# Side-chain replacements in an antibody against ribosomal protein L7A

A phenylalanine lies exposed on a strand of large subunit ribosomal protein L7A from Bacillales, near a helix bearing both charged and hydrophobic side chains. This surface was the target for an antibody Fv. All structures and binding effects described here came from computation, not from measurement.

Target sequence: MSYEKVAQANQSIIIGAKQVIKSIKHGDALEVVVAENAERRITDKVLKAANDYDVPITFVESMKKLGEASGIDVGAAAVAINK

Starting antibody: VH: EVQLVQSGAEVKKPGASVKVSCKASGYTFTDYRMHWVRQAPGQGLEWIGGIFPYTGVPYYRRKFQGRVTMTADTSTSTVYMELSSLRSEDTAVYYCARIPLGDLKSGSENRYWGQGTLVTVSS VL: DVQVTQSPSSLSASVGDRVTITCRSSQSLLILGGRYALSWYLHKPGKAPQLLIYDASNRASGVPDRFSGSGSGTDFTLTISSLQPEDFATYYCLQNRTLPLTFGQGTKVEIK

Predicted starting complex, target first:
Amino acid sequence: MSYEKVAQANQSIIIGAKQVIKSIKHGDALEVVVAENAERRITDKVLKAANDYDVPITFVESMKKLGEASGIDVGAAAVAINK
Amino acid sequence: EVQLVQSGAEVKKPGASVKVSCKASGYTFTDYRMHWVRQAPGQGLEWIGGIFPYTGVPYYRRKFQGRVTMTADTSTSTVYMELSSLRSEDTAVYYCARIPLGDLKSGSENRYWGQGTLVTVSS
Amino acid sequence: DVQVTQSPSSLSASVGDRVTITCRSSQSLLILGGRYALSWYLHKPGKAPQLLIYDASNRASGVPDRFSGSGSGTDFTLTISSLQPEDFATYYCLQNRTLPLTFGQGTKVEIK
């Protein structure tokens, strides 16, 4: 369902750690999904941004599945579901 | 066997800080998030925040942002929660707990609680 | 944040009664494998919370058969089929899908 929530929100999602962080800081993100098998350095930055801006965060195990849920043919480290 | 052993009870005055420890054993400390939960007298359970020991990166509930600091010491397999600017309403039993999150590792072995630490804030 | 609301806030019951407690989440708690990130805890003063049910319907190790969990999506139920003297306690649901983690407000089960 975390993957499915991302898939159902396809029109209002932001894909990629840097763009997710921007969305968080701009106040656009309702929720962030992070893949735990992504590079640690990347996921730490997303988590810190989400906490600093009080954005809920959910973790999933697979970058590949998160990318698939986001409608792309590569893995995704993080996805934001926007307002 | 997984064990979470907390430091002893504390009595503090308003305005002070308290630092509670939680020593973990029986599992790979850095693999799992540690959470802090409290219960004030006559109140329900309240999640304070959590930390991932591998990275040392915490996530705090908004209510506690600015007053709480969580840290992890991987050399001793111990997490700490420090709460500052204490008030009487911070009187509570504080628990550390290992609780699964999201699609990650669902199972009873991922749900362990420390024995609790009573923090009393009084004049 | 994901809100979880328990009903009732308290109840009075006798030994042998069937007790039902509900928990409603503001968002679906569905996770991978058709499971739901909803746990039920029993809590007595002076003791750590005791896990009863995880993933909405799985009974934790050592928990008696009289405890069962059910539900899906946003609506979940804890059932105690025949209340025993040791079951008088406060019960909490916890959503563990999304940070911040959120507990229900609790249901106190008292002796009638």
């Amino acid at each position: 369902m975390s993957y499915e929530k991302v898939a159902q929100a396809n029109q209002s999602i932001i894909i990629g750690a840097k763009q997710v962080i921007k969305s968080i800081k701009h106040g656009d993100a309702l929720e962030v999904v992070v893949a735990e098998n992504a590079e640690r350095r990347i996921t730490d930055k997303v988590l810190k941004a989400a906490n600093d801006y009080d954005v809920p965060i959910t973790f999933v195990e697979s970058m590949k599945k998160l990318g698939e849920a986001s409608g792309i043919d590569v893995g995704a480290a993080a996805v934001a579901i926007n307002k | 066997e997984v064990q979470l052993v907390q430091s002893g009870a504390e009595v503090k005055k308003p305005g002070a800080s308290v630092k509670v420890s939680c020593k973990a054993s029986g599992y790979t400390f850095t693999d799992y998030r540690m959470h802090w939960v409290r219960q004030a007298p006559g109140q329900g359970l309240e999640w304070i925040g959590g930390i991932f020991p591998y990275t040392g990166v915490p996530y705090y509930r908004r209510k506690f942002q600015g007053r709480v600091t969580m840290t992890a010491d991987t050399s001793t397999s111990t997490v700490y929660m420090e709460l500052s600017s204490l008030r009487s309403e911070d009187t509570a039993v504080y628990y550390c707990a290992r609780i699964p999150l999201g699609d990650l590792k669902s199972g009873s072995e991922n749900r362990y609680w420390g024995q609790g630490t009573l923090v009393t804030v009084s004049s | 944040d994901v809100q979880v609301t328990q009903s009732p806030s308290s109840l009075s019951a006798s030994v042998g009664d069937r007790v039902t407690i509900t928990c409603r989440s503001s968002q679906s708690l569905l996770i991978l494998g058709g499971r739901y990130a909803l746990s039920w805890y029993l809590h007595k003063p002076g003791k750590a919370p005791q896990l009863l049910i995880y993933d909405a319907s799985n009974r934790a190790s050592g928990v008696p058969d009289r405890f069962s969990g059910s539900g899906s999506g946003t609506d979940f139920t804890l059932t105690i089929s025949s209340l025993q003297p040791e079951d008088f306690a406060t019960y909490y649901c916890l959503q563990n899908r999304t940070l911040p983690l959120t507990f229900g407000q609790g249901t106190k089960v008292e002796i009638k």

Numbering runs sequentially along each chain. Each round began from the best design so far and was compared with it.

## Round 1: light-chain Arg97→Leu

Light-chain Arg97→Leu, in CDR-L3, was predicted to be strongly advantageous and was kept. Arginine had hydrogen-bonded to target Ser2. Leucine instead rested against target Thr58 and formed a backbone-to-backbone hydrogen bond with Phe59, the exposed phenylalanine. A closer fit along this strand probably outweighed the heavy-chain contacts lost elsewhere.

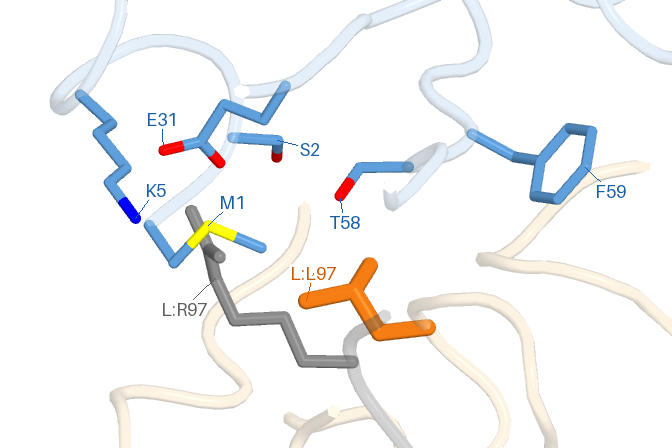
Light-chain Arg97→Leu, with the old side chain gray, the new one orange, and target residues including Ser2, Thr58 and Phe59 blue. Throughout, dashed lines are the polar contacts of just the one model drawn; the description keeps to bonds found in a majority of the models.

## Round 2: light-chain Leu32→Gly

In CDR-L1, light-chain Leu32→Gly was predicted to be tolerated, without benefit, and was not kept. Leucine had lain against target Glu61 and Lys65, whereas glycine only grazed Glu61. That packing apparently contributed little.

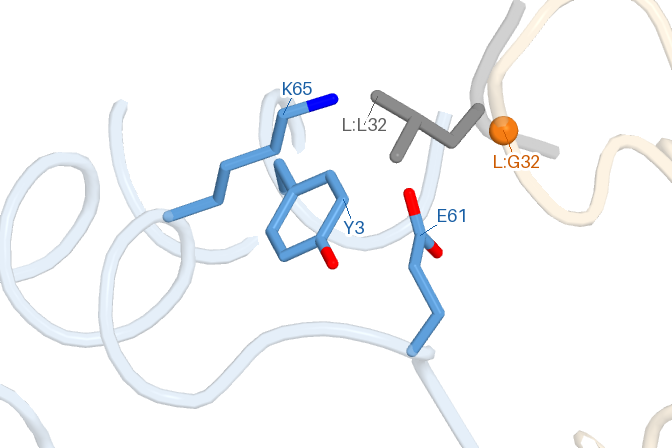
Light-chain Leu32→Gly beside target Tyr3, Glu61 and Lys65.

## Round 3: heavy-chain Phe52→Arg and light-chain Leu32→Ser

With heavy-chain Phe52→Arg and light-chain Leu32→Ser, the antibody was predicted to bind better, and both were carried forward. In CDR-H2, phenylalanine had leaned on target Arg40. Arginine, despite that nearby positive charge, made salt bridges with target Glu36 and Asp44, hydrogen-bonded to Thr43 and touched Leu47. Serine gave up leucine's packing and scarcely reached target Met1. The arginine's polar network is the likelier explanation, although neither replacement was tested alone.

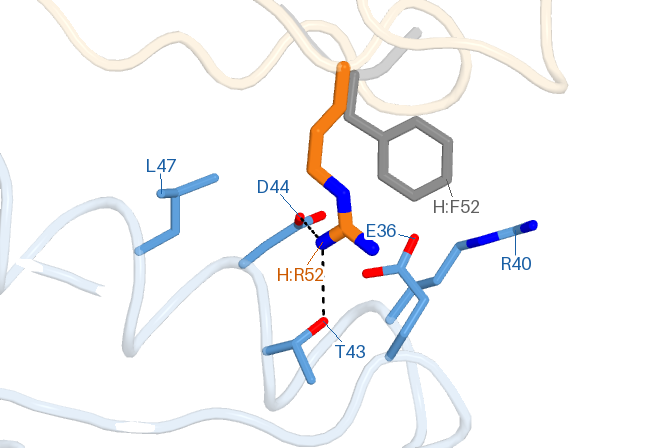
Heavy-chain Phe52→Arg among target Glu36, Arg40, Thr43, Asp44 and Leu47.

## Round 4: heavy-chain Arg52→Leu and light-chain Ser32→Leu

Pairing heavy-chain Arg52→Leu with light-chain Ser32→Leu was predicted to be damaging, so neither stayed. The heavy-chain leucine touched target Arg40 but could not reproduce arginine's salt bridges or hydrogen bond. The light-chain leucine regained target Glu61 and Lys65, apparently too little compensation.

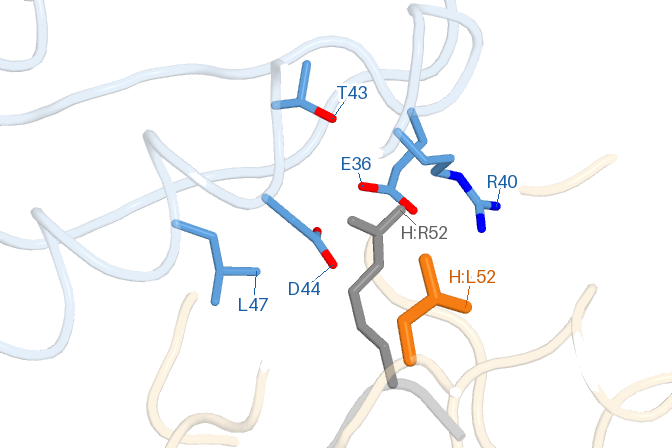
Heavy-chain Arg52→Leu with target Glu36, Arg40 and Asp44.

## Round 5: heavy-chain Arg33→Trp and Leu101→Phe

Heavy-chain Arg33→Trp and Leu101→Phe were together predicted to be advantageous and joined the best design so far. In CDR-H1, tryptophan exchanged arginine's salt bridge to target Glu36 for contact with Leu47 and Phe59. In CDR-H3, phenylalanine met target Phe59, as leucine had, and nearby heavy-chain Asp103 gained hydrogen bonds to target Ser2. Broad aromatic rings plausibly covered this hydrophobic patch better, but their separate contributions are unknown.

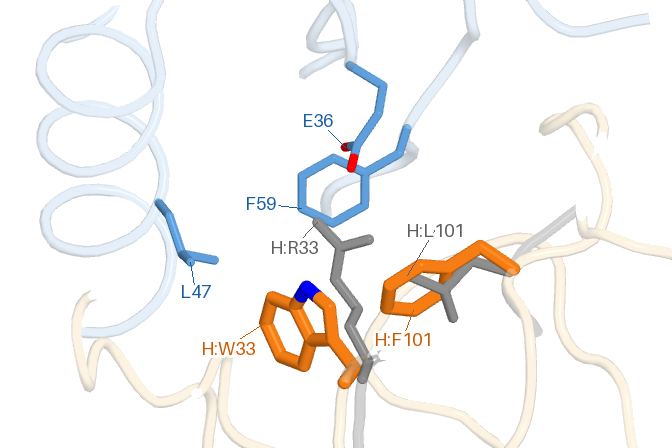
Heavy-chain Arg33→Trp and Leu101→Phe near target Glu36, Leu47 and Phe59.

## Round 6: heavy-chain Tyr59→His

The heavy-chain Tyr59→His variant was predicted to bind far worse and was dropped. This CDR-H2 tyrosine had nestled against target Leu47, Ala50, Asn51 and Ile57 while hydrogen-bonding to the Val55 backbone. Histidine retained only Ile57, suggesting that its smaller, more polar ring could not span helix and strand.

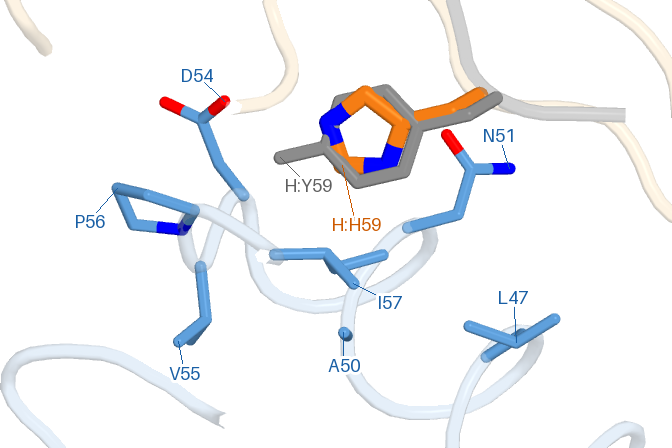
Heavy-chain Tyr59→His amid target Leu47, Ala50, Asn51, Val55 and Ile57.

## Round 7: heavy-chain Phe101→Pro and light-chain Ser32→Lys

Heavy-chain Phe101→Pro with light-chain Ser32→Lys was predicted to be damaging, and the pair was set aside. Proline nearly lost contact with target Phe59. Lysine formed a salt bridge with target Glu61, where serine had only brushed Met1 and Tyr3. The added charge pair seemingly could not offset the missing ring or proline's constraint on the loop.

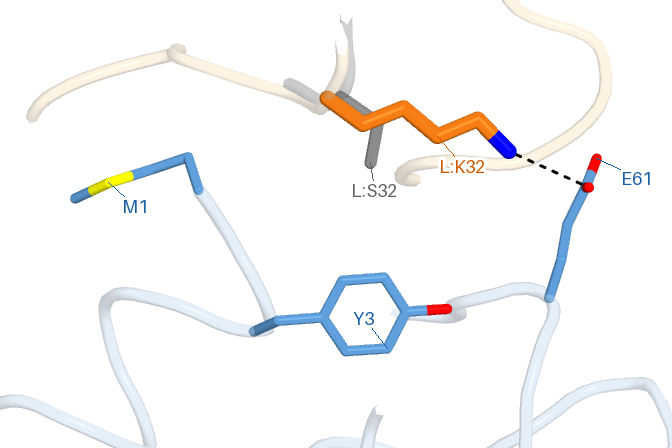
Light-chain Ser32→Lys with target Met1, Tyr3 and Glu61.

## Round 8: heavy-chain Phe101→Leu and light-chain Ile31→Trp

A variant carrying heavy-chain Phe101→Leu and light-chain Ile31→Trp was predicted to bind worse and went no further. Leucine still met target Phe59, but heavy-chain Asp103 lost its hydrogen bonds to target Ser2. In CDR-L1, isoleucine had skimmed target Met1, and tryptophan merely skimmed Ser2. This hints at a preference for phenylalanine at heavy-chain position 101, though tryptophan may have carried its own cost.

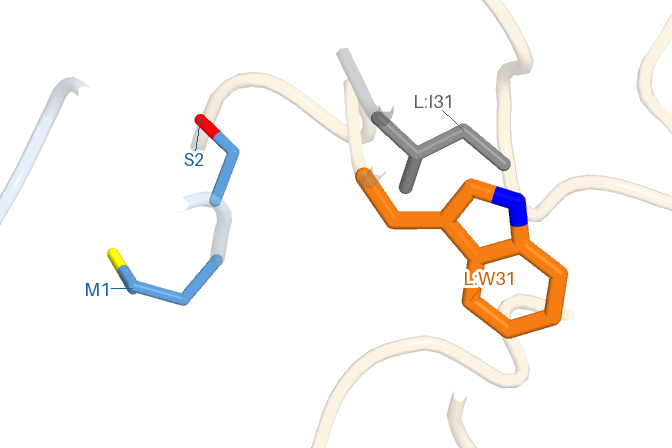
Light-chain Ile31→Trp beside target Met1 and Ser2.

## Round 9: heavy-chain Arg52→Ser and Val57→Ile

Combining heavy-chain Arg52→Ser and Val57→Ile in CDR-H2 was predicted to be severely damaging, and both were discarded. Serine lost arginine's links to target Glu36, Thr43 and Asp44, and heavy-chain Thr55 lost its hydrogen bond to that aspartate. Isoleucine touched target Asp44 and Leu47 just as valine had, so the dismantled polar network was the more probable cause.

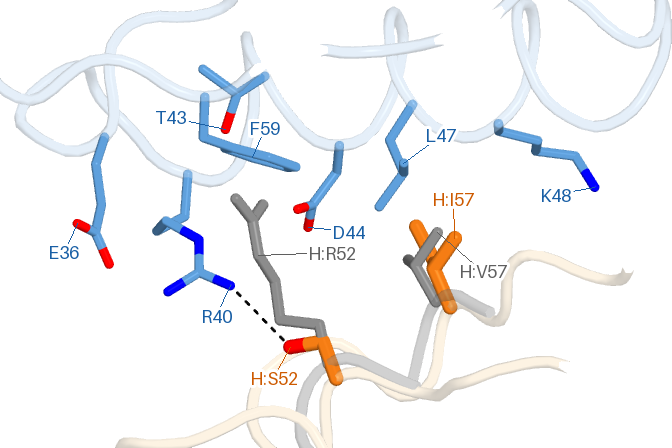
Heavy-chain Arg52→Ser and Val57→Ile with target Glu36, Arg40, Thr43, Asp44 and Leu47.

## Round 10: heavy-chain Tyr54→Trp

Predicted binding was essentially unchanged by heavy-chain Tyr54→Trp, so tyrosine remained in CDR-H2. Either ring lay against target Arg40. Aromatic faces suit arginine's flat, charged end, and a larger face apparently added nothing.

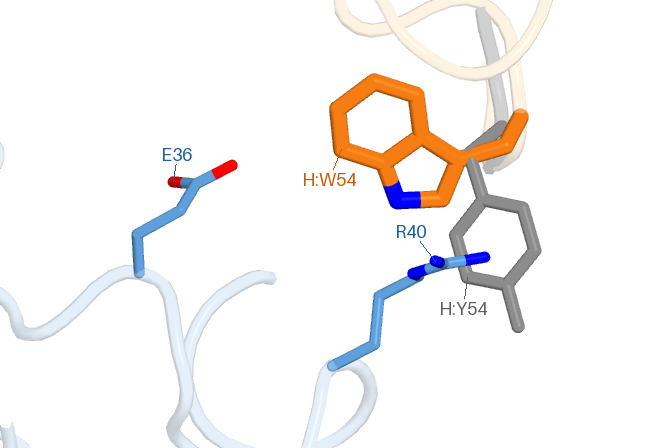
Heavy-chain Tyr54→Trp near target Glu36 and Arg40.

## Round 11: heavy-chain Asp103→Tyr

Heavy-chain Asp103→Tyr, in CDR-H3, was predicted to be damaging and was not adopted. Tyrosine traded aspartate's hydrogen bonds with target Ser2 for packing against Glu36, Phe59, Val60 and Glu61. Meanwhile, heavy-chain Leu104 lost target Glu36 and Phe59, so the ring may partly have taken over its neighbor's place.

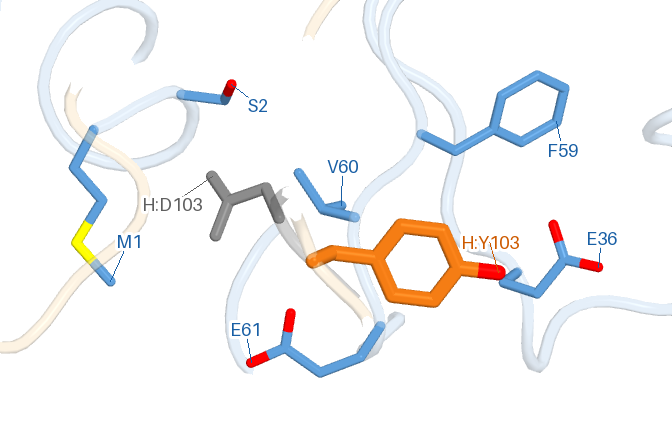
Heavy-chain Asp103→Tyr among target Ser2, Glu36, Phe59, Val60 and Glu61.

## Round 12: heavy-chain Tyr59→Ile and light-chain Thr98→Phe

With heavy-chain Tyr59→Ile and light-chain Thr98→Phe, the antibody was predicted to bind much worse, and neither was retained. Isoleucine kept target Leu47 and Asn51 but lost Ala50, Ile57 and the bond to Val55. In CDR-L3, phenylalanine touched target Glu31, Pro56 and Thr58 but forfeited threonine's hydrogen bond to Thr58. Each replacement removed a bonding hydroxyl, and either loss could have mattered.

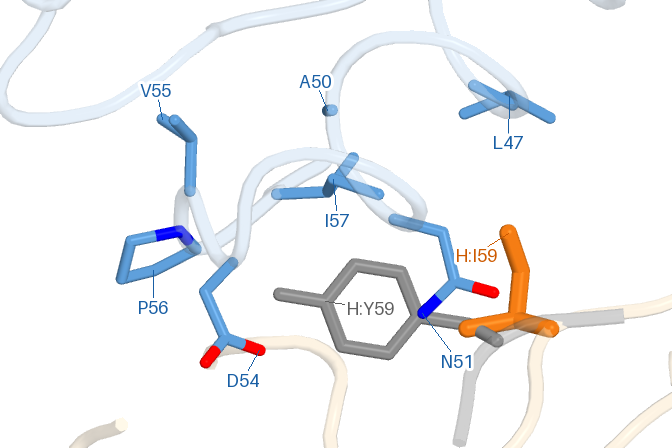
Heavy-chain Tyr59→Ile with target Leu47, Ala50, Asn51, Val55 and Ile57.

## Round 13: heavy-chain Phe101→Pro and light-chain Ser32→Gly

Worse binding was predicted for heavy-chain Phe101→Pro plus light-chain Ser32→Gly, leaving the best design so far unchanged. Proline again hardly reached target Phe59, and heavy-chain Asp103 switched from target Ser2 to the Phe59 backbone. Glycine, like serine, made only glancing contact with target Met1, which points toward proline as the cause.

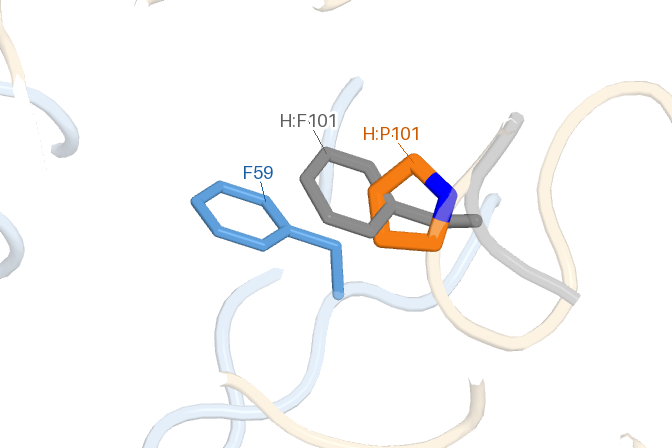
Heavy-chain Phe101→Pro beside target Phe59.

## Round 14: light-chain Leu30→Arg

Light-chain Leu30→Arg, in CDR-L1, was predicted to be tolerated but no better, and leucine stayed. Arginine preserved the backbone hydrogen bond with target Met1 while swapping packing on that residue for a salt bridge with target Glu4. The exchange appeared roughly even.

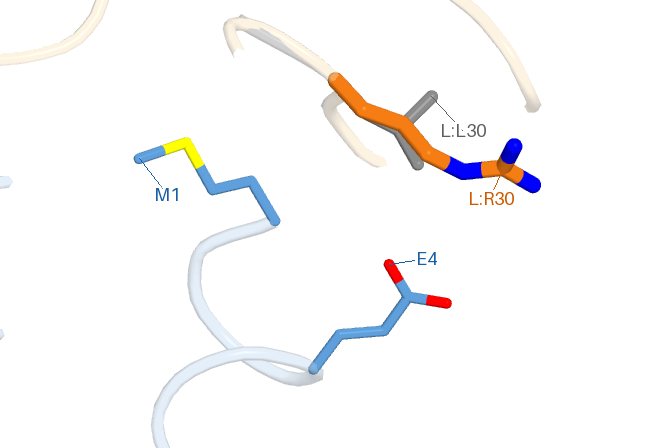
Light-chain Leu30→Arg near target Met1 and Glu4.

## Round 15: heavy-chain Trp33→Tyr and Leu104→Asp

Together, heavy-chain Trp33→Tyr and Leu104→Asp were predicted to be highly damaging and were rejected. Tyrosine only brushed target Leu47 and Phe59, which tryptophan had covered. In CDR-H3, aspartate gave up leucine's packing on target Glu36, Phe59, Val60 and Glu61 and put a negative charge near Glu36. Lost packing and repulsion may both have contributed.

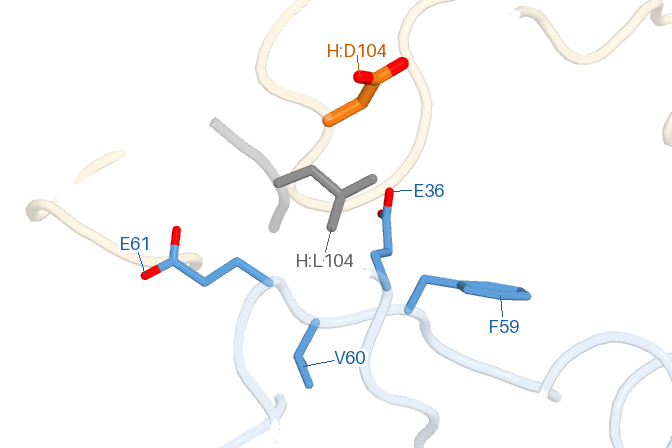
Heavy-chain Leu104→Asp with target Glu36, Phe59, Val60 and Glu61.

## The resulting design

The round 5 design was the best overall and was predicted to bind far better than the start. It carried heavy-chain Arg33→Trp, Phe52→Arg and Leu101→Phe, with light-chain Leu32→Ser and Arg97→Leu.

Final antibody: VH: EVQLVQSGAEVKKPGASVKVSCKASGYTFTDYWMHWVRQAPGQGLEWIGGIRPYTGVPYYRRKFQGRVTMTADTSTSTVYMELSSLRSEDTAVYYCARIPFGDLKSGSENRYWGQGTLVTVSS VL: DVQVTQSPSSLSASVGDRVTITCRSSQSLLISGGRYALSWYLHKPGKAPQLLIYDASNRASGVPDRFSGSGSGTDFTLTISSLQPEDFATYYCLQNLTLPLTFGQGTKVEIK

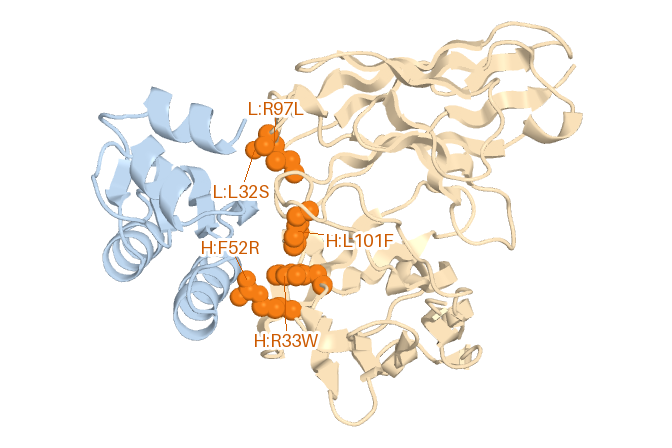
The whole final complex, with the target pale blue, the antibody pale orange and side chains that differ from the start as orange spheres.

## What this target wants from a binder

Around target Leu47, Thr58 and Phe59, the predictions favor hydrophobic cover: light-chain Leu97 and, on the evidence of paired replacements, heavy-chain Trp33, Phe101 and Leu104. They also favor well-placed polar groups on the heavy chain: Arg52 bridging target Glu36 and Asp44, Tyr59 packing between helix and strand while bonding to the target backbone, and Asp103 reaching target Ser2.

Light-chain positions 30 and 32 appear more permissive, and heavy-chain position 54 accepted either ring tried. The predictions argue against shrinking the aromatic side chains at heavy-chain positions 33, 59 and 101, removing the charge at heavy-chain position 52, placing an acid beside target Glu36, or trading a hydrogen-bonding side chain for bulk at heavy-chain position 103.